User: The target is a bacterial YcfA-like protein: MPKLPRVSSREVIRALERLGFVLIRQTGSHVVLKKVTAEGEIGCVVPVHRELKVGTLNSILKQAKVTIEDFIDNL

The starting nanobody, numbered sequentially along its chain, is: AVQLQASGGGFVQPGGSLRLSCAASGFTFSTYTMGWFRQAPGKEREFVSAINSFNGSTYYADSVKGRFTISRDNSKNTVYLQMNSLRAEDTATYYCAARRIDSTSEDEYYWYWGQGTQVTVSS

Predicted starting complex, target first:
Amino acid sequence: MPKLPRVSSREVIRALERLGFVLIRQTGSHVVLKKVTAEGEIGCVVPVHRELKVGTLNSILKQAKVTIEDFIDNL
Amino acid sequence: AVQLQASGGGFVQPGGSLRLSCAASGFTFSTYTMGWFRQAPGKEREFVSAINSFNGSTYYADSVKGRFTISRDNSKNTVYLQMNSLRAEDTATYYCAARRIDSTSEDEYYWYWGQGTQVTVSS
């Protein structure tokens, strides 16, 4: 099982943007990113933190339908 | 400093077209995702469209899909919004925005906003 790295919200958002996501809305505590694919629209919500808990990161990647390998490749 | 100047707004009848332009300076244009937001009087600013800097992917709010087209010209440091089939509900101040996706500064996390340009659609 590959281990998820310790990352900030900024690093997560950057990786998602490199994977084609667009930040469409931000509140003071979280951001919403979306991407259009052939199958439809995918979205995720990223809480704004200097370091994300591993469980939170895993949930974000599941929402975004991004594999751990693709995420790491885009850091 | 990031500077964004939107222009091309005006008065137009329903069904008409306008093209907004946004000239950018003070940054490496090609490394920024560019976007458009709008705000009607008494309403919150809402997302309209963006063009992702990494792969050129575009995203449109549902309310403008099929009518608006975002594009960019990196040689002119300019982003455009072609607005066709305009409706009264498109009346708003339109803002150009920029967002950096590289990792060179931790402080460049949010959208940077330019001056707005007024679009008024009225019969």

Model: All structures and binding outcomes here are computed predictions, not measurements.

User: What does A50V/R99S/Y109F do to the nanobody?

Model: Predicted affinity is far lower than at the start. In CDR3, R99 originally forms a salt bridge with target E17 and lies against L23, while Y109 rests on target R10 and I13. A50, in CDR2, grazes target V22. The variant cannot be placed reliably on the target, and no single edit can be blamed.

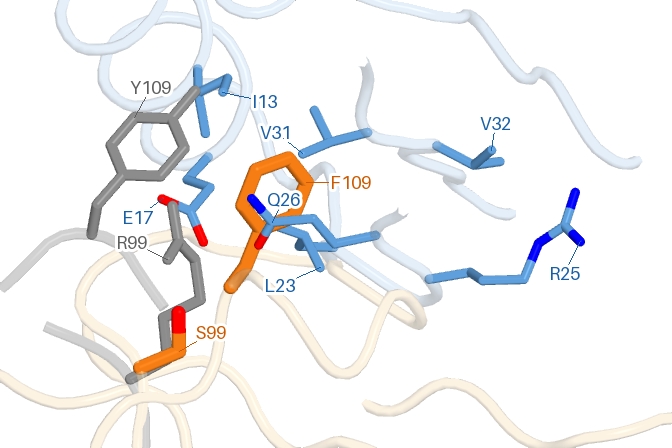
Y109F and R99S on the earlier pose near target I13, E17 and L23, with old side chains gray, new ones orange and target residues blue. Only one of the repeated predictions is pictured each time, with dashes for its possible hydrogen bonds; some don't hold up in repeat predictions, and the text doesn't count them.

User: What about R99N alone?

Model: It scores far below the start, which remains the running best. No convincing complex emerges. Asparagine is neutral and shorter than arginine, so it probably gives up the attraction to target E17 and the reach to L23 with nothing in return.

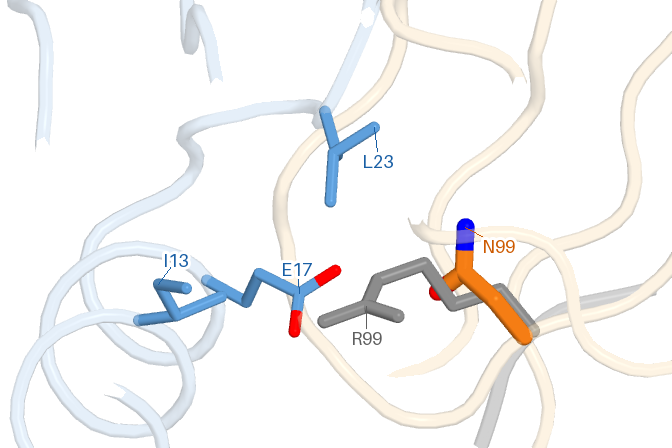
R99N on the earlier pose, beside target I13, E17 and L23.

User: And I101L, in CDR3?

Model: Predicted affinity is essentially unchanged. Leucine, similar in size and hydrophobicity, touches target E17 as isoleucine does. Binder Y109 gains a hydrogen bond to the backbone of target R10, while binder R99 loses its packing against E17. The edit is not kept.

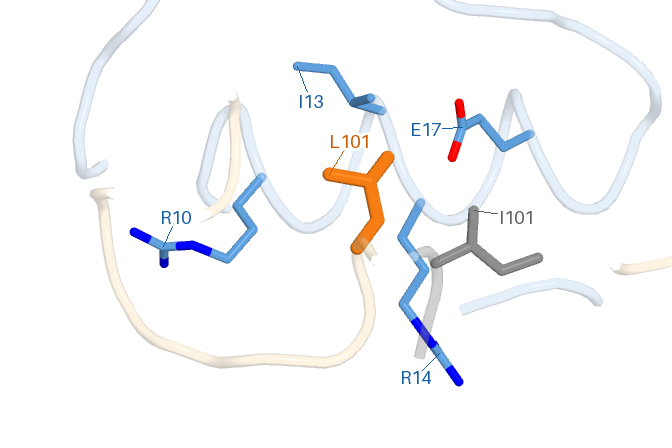
I101L among target R10, I13, R14 and E17.

User: How does F54E/Y59D/E106D fare?

Model: It scores far below the running best. In CDR2, F54 leans on target R18, and Y59 covers target V22, I24, K34 and V36 while hydrogen-bonding to E41. In CDR3, E106 pairs with target R10. The variant's placement is uncertain. Trading aromatic rings for acids plausibly strips away packing, though the shorter acid at 106 could also matter.

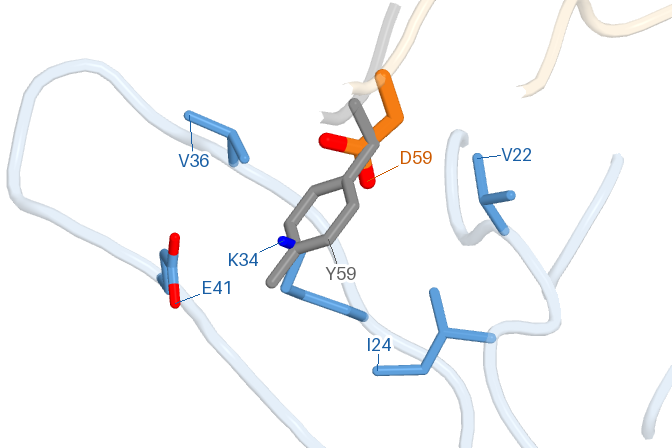
Y59D with target V22, I24, K34, V36 and E41.

User: What happens with F54N/R99N/I101V?

Model: Predicted affinity is much lower. The edits shrink side chains that touch target R18, E17 and L23, and no dependable pose results. R99N causes a large drop by itself, so it may be explanation enough.

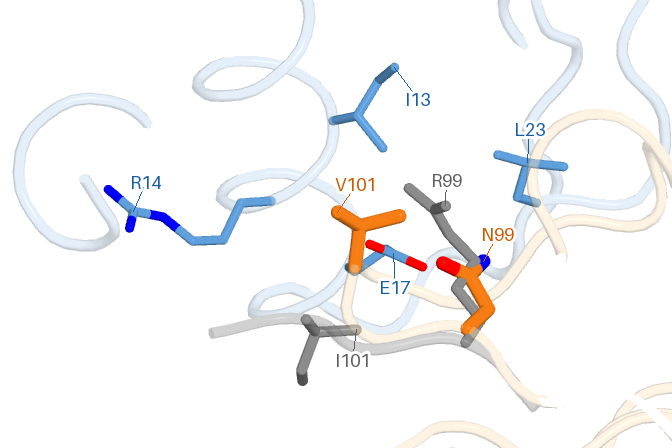
I101V and R99N on the earlier pose, near target I13, R14, E17 and L23.

User: And T33S/F54H/Y109F?

Model: This variant scores about level with the running best. In CDR1, S33 brushes target E17, where threonine has no steady contact. Binder H54 still lies against target R18, suggesting that another flat ring can serve there. Binder F109 keeps target R10 and I13 and adds S9 and V48. None of these edits carries forward.

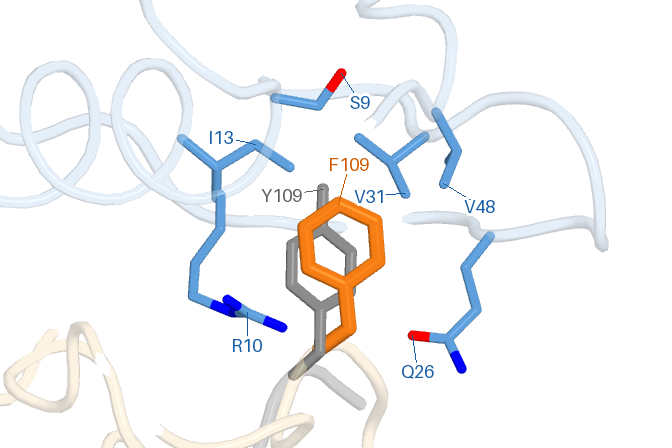
Y109F with target S9, R10, I13 and V48.

User: What does Y109F do by itself?

Model: Predicted affinity stays about the same, so the start remains the running best. The ring still meets target R10 and I13 and now also V48. Tyrosine's hydroxyl appears dispensable here.

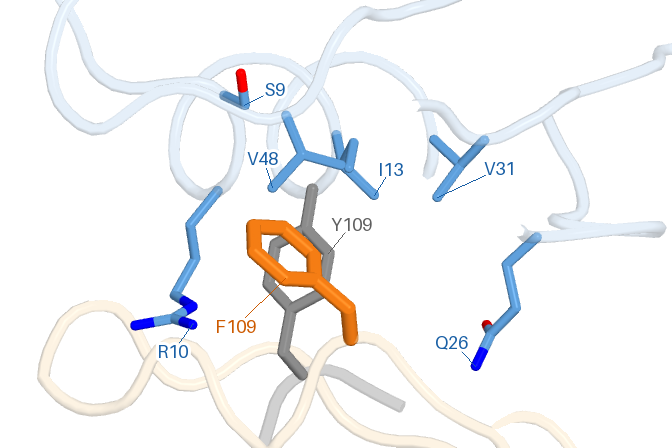
Y109F alone, near target R10, I13 and V48.

User: How about R99H/S103I/Y109L?

Model: It scores below the running best. Histidine is shorter than arginine and mostly neutral, so it probably cannot preserve the contacts with target E17 and L23. The other CDR3 edits replace a serine skimming target R14 and the ring against target R10 and I13. Their shares are unknown, as is the variant's pose.

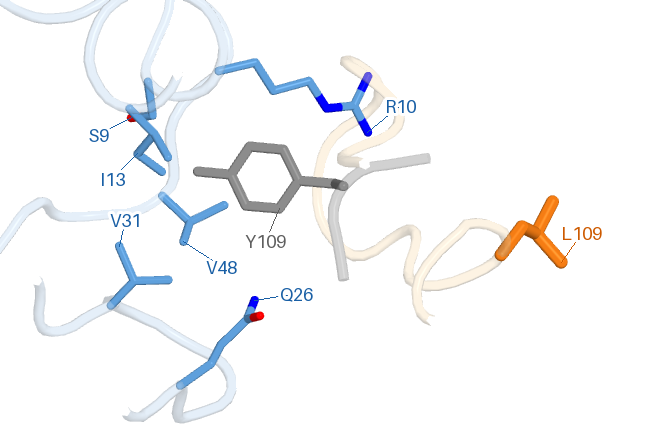
Y109L on the earlier pose, near target R10, I13 and V48.

User: What does A50L do?

Model: Predicted affinity is far lower. Alanine only just reaches target V22, yet the leucine variant has no trustworthy pose. A light contact need not mean spare room: the larger side chain may crowd the interface or its own neighbours.

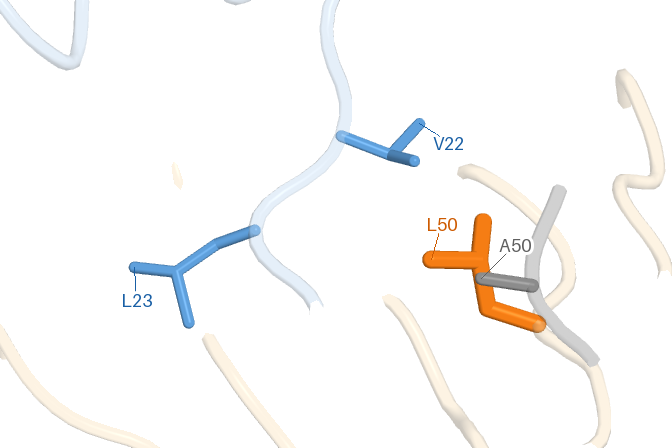
A50L beside target V22 and L23.

User: And Y59D/S103G/Y110W?

Model: This one scores below the running best. It removes the ring over target V22 and I24, makes CDR3 more flexible, and replaces Y110, which touches and hydrogen-bonds to target Q26. The new contacts are unresolved. An aspartate near target E41 is a plausible liability, but is not tested alone.

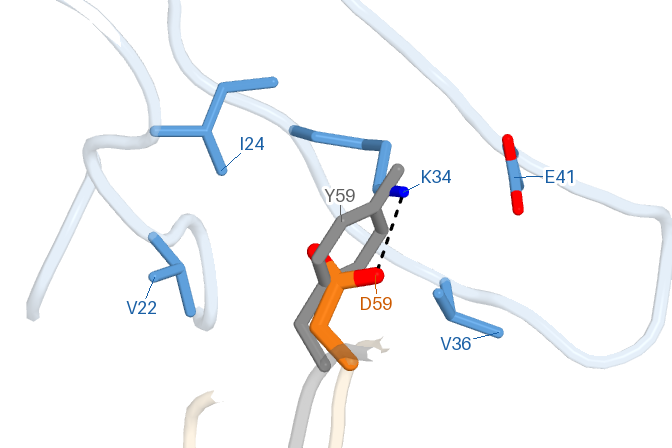
Y59D near target V22, I24 and E41.

User: What comes of R99S/S103I/Y109L?

Model: Predicted affinity is far lower than the running best's, and the pose is uncertain. The variant differs from R99H/S103I/Y109L only at 99, and its larger drop suggests that little serine fills the space by target E17 and L23 even less well than histidine.

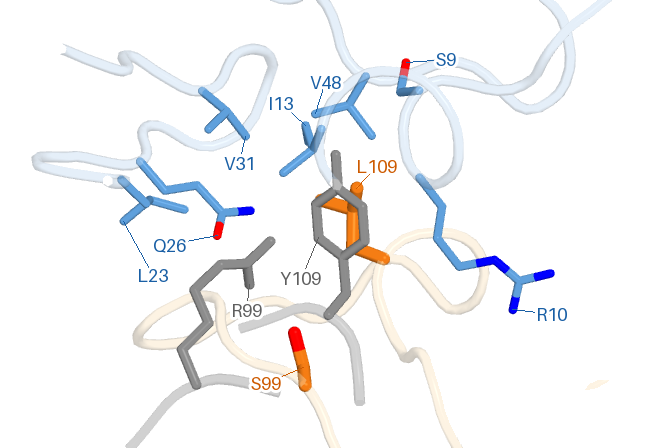
Y109L and R99S with target R10, I13, L23 and V48.

User: What about Y109M?

Model: It scores above the start and becomes the running best. Methionine keeps the contact with target R10 and exchanges I13 for V48. Its flexible, nonpolar chain may fit this patch better than a rigid ring. However, binder R99 loses packing against target E17, and binder W111 against target L23, so the contacts do not fully explain the gain.

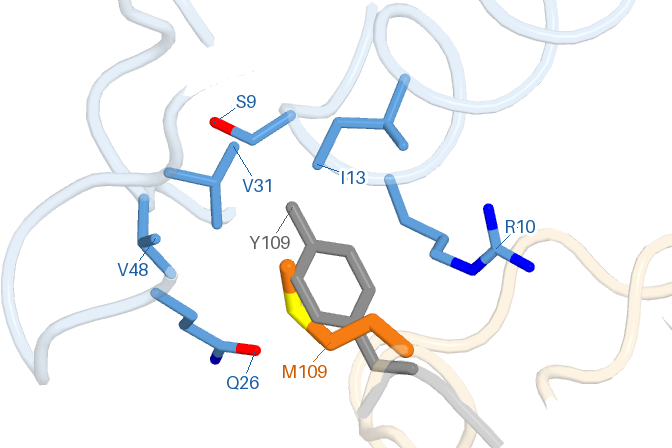
Y109M among target R10, I13 and V48.

User: How does Y59K do on that background?

Model: Predicted affinity is much lower, with no reliable pose. Lysine could in principle pair with target E41, but it also brings positive charge near target K34 and lacks tyrosine's broad face for V22, I24 and V36. The patch seems to need that packing more than a charge.

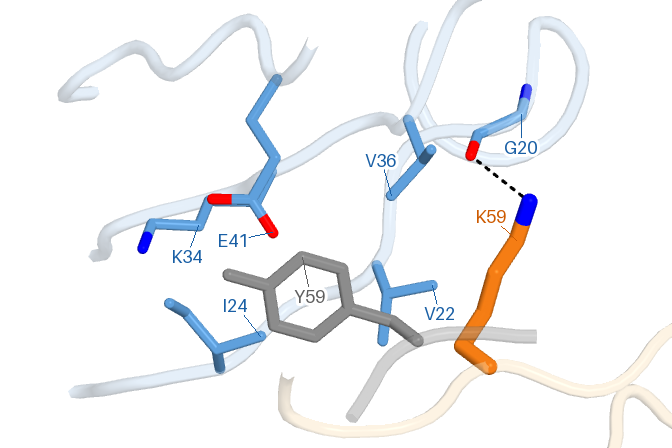
Y59K with target V22, I24, K34, V36 and E41.

User: And N52D, in CDR2?

Model: It scores far below the running best. Asparagine hydrogen-bonds to the backbone of target E17 and F21, whereas the variant finds no clear placement. Aspartate has nearly the same shape but cannot donate hydrogen bonds to backbone carbonyls, and E17 may repel its charge.

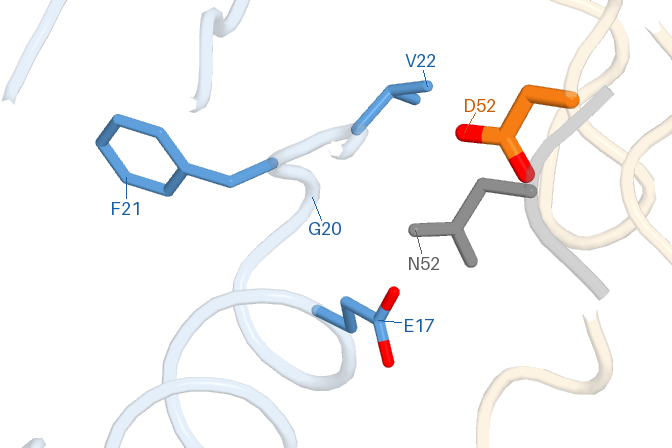
N52D near target E17, G20, F21 and V22.

User: What does N55G/R99Y/S103T do?

Model: Predicted affinity is far higher, and these edits join Y109M in the running best. Binder Y99 gives up the salt bridge to target E17 but stays against L23 and hydrogen-bonds to its backbone. So position 99 apparently needs reach and a polar partner more than charge. In CDR2, G55 loses asparagine's faint contact with target G20, while binder T103 grazes target R10 but no longer R14.

The pose also shifts. Binder T33 now hydrogen-bonds to target E17, S57 meets target G20, and I101 meets target R10. Binder F47 and Y110 lose packing against target V22 and Q26, respectively. The gain belongs to the edits together, since none is isolated.

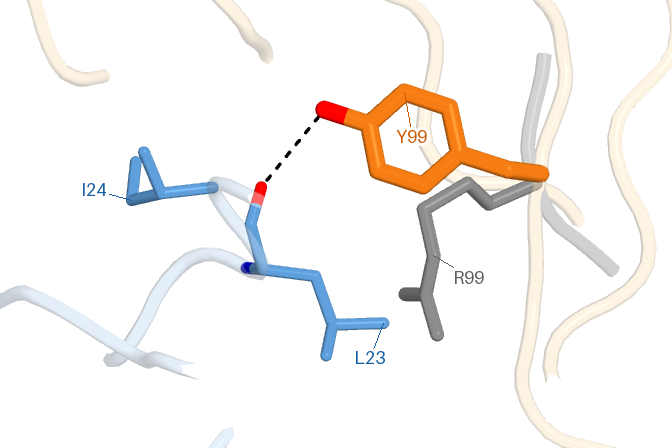
R99Y by target L23 and I24, with the old binder laid onto the new pose.

User: How about Y59N/I101D/M109S?

Model: It scores far below the new running best. In the shifted pose, binder I101 lies against target R10, I13 and V48, M109 against target L23, Q26 and V31, and Y59 still covers its patch. Small polar replacements probably forfeit much of this hydrophobic contact, though the variant's own contacts cannot be established.

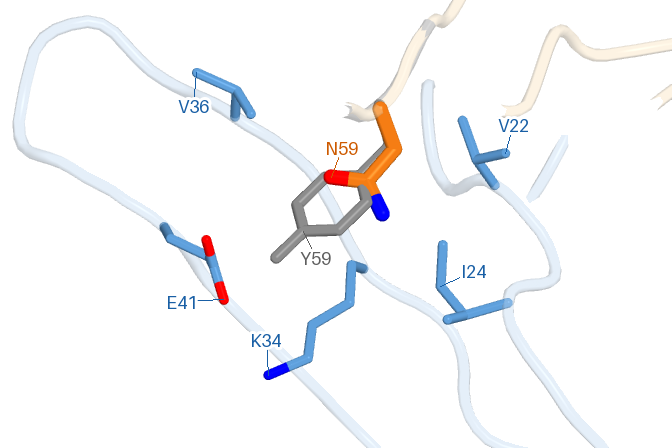
Y59N on the earlier pose, with target V22, I24, K34, V36 and E41.

User: And F54W?

Model: Predicted affinity is much lower. Phenylalanine lies along the target helix at R14, E17 and R18, and tryptophan keeps only E17 and R18. Nearby, binder N52 loses its hydrogen bonds to the backbone of target E17 and F21 and its contact with V22. The bulkier ring may push CDR2 out of position.

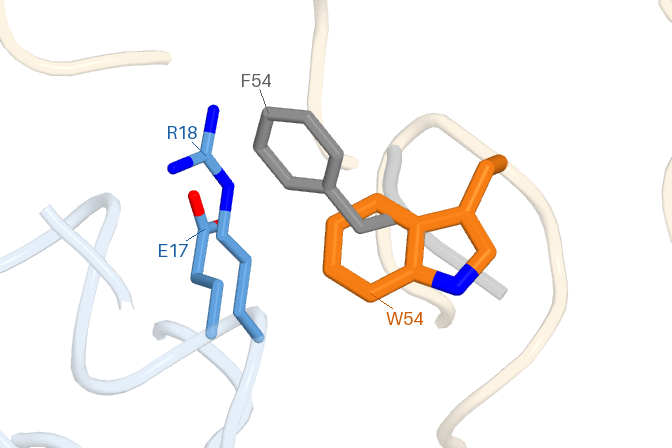
F54W by target E17 and R18, with the old binder laid onto the new pose.

User: What about F54K?

Model: It scores far below the running best, without a dependable pose. Lysine removes the flat ring and would put positive charge beside target R14 and R18, which probably outweighs any attraction to E17.

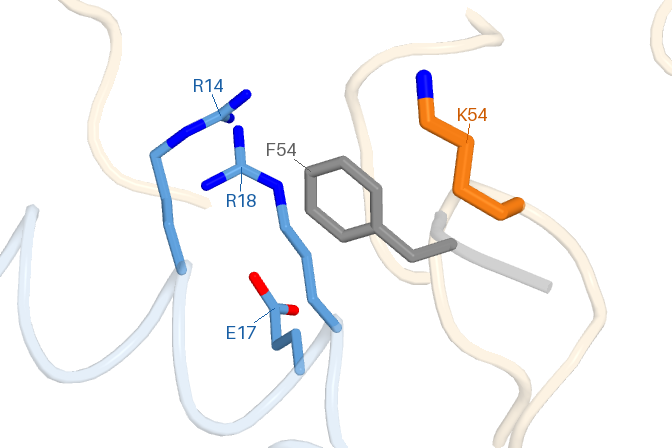
F54K on the earlier pose, near target R14, E17 and R18.

User: What happens with F54W/S57D/W111Y?

Model: Predicted affinity is far lower, and the placement is unresolved. In the running best, S57 in CDR2 sits against target G20, and W111 in CDR3 skims target I24, R25 and Q26. F54W alone brings a large drop, so the other edits cannot be judged.

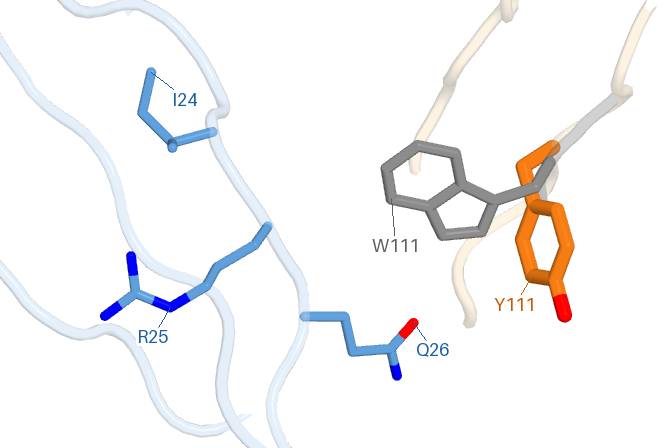
W111Y on the earlier pose, near target I24, R25 and Q26.

User: Which design is best overall?

Model: The N55G/R99Y/S103T/Y109M design scores far above the start, with a moderately confident predicted interface. Its sequence is: AVQLQASGGGFVQPGGSLRLSCAASGFTFSTYTMGWFRQAPGKEREFVSAINSFGGSTYYADSVKGRFTISRDNSKNTVYLQMNSLRAEDTATYYCAAYRIDTTSEDEMYWYWGQGTQVTVSS

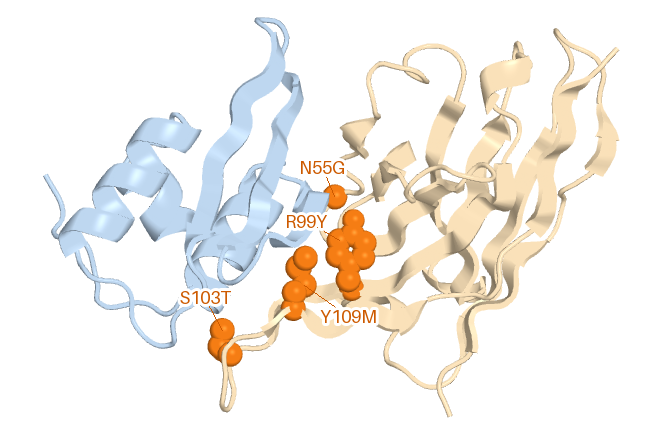
The whole complex, with the target pale blue, the binder pale orange and side chains that differ from the start as orange spheres.

User: What does this target want from a binder?

Model: In CDR2, the predictions favor a tyrosine at 59 spanning target V22, I24, K34, V36 and E41, a neutral amide at 52 bonding to the backbone of target E17 and F21, and a modest ring at 54 against the target helix.

In CDR3, they favor a long, hydrogen-bonding side chain at 99 that reaches target L23, tyrosine in the best design. Nonpolar side chains suit 101, against target R10, I13 and V48, and 109, where methionine meets target L23, Q26 and V31.

Around these, binder T33 bonds to target E17, and binder D107 touches target H49 and bonds to the backbone of R50. From the framework, F47 rests on target I24 and K65 forms a salt bridge with target E41, although binder D62 puts a like charge close to that same glutamate.

The predictions argue against leucine's bulk at 50, an acid at 52, tryptophan or lysine at 54, losing the ring at 59, and short side chains at 99. Overall, they favor snug packing and backbone hydrogen bonds over added charge.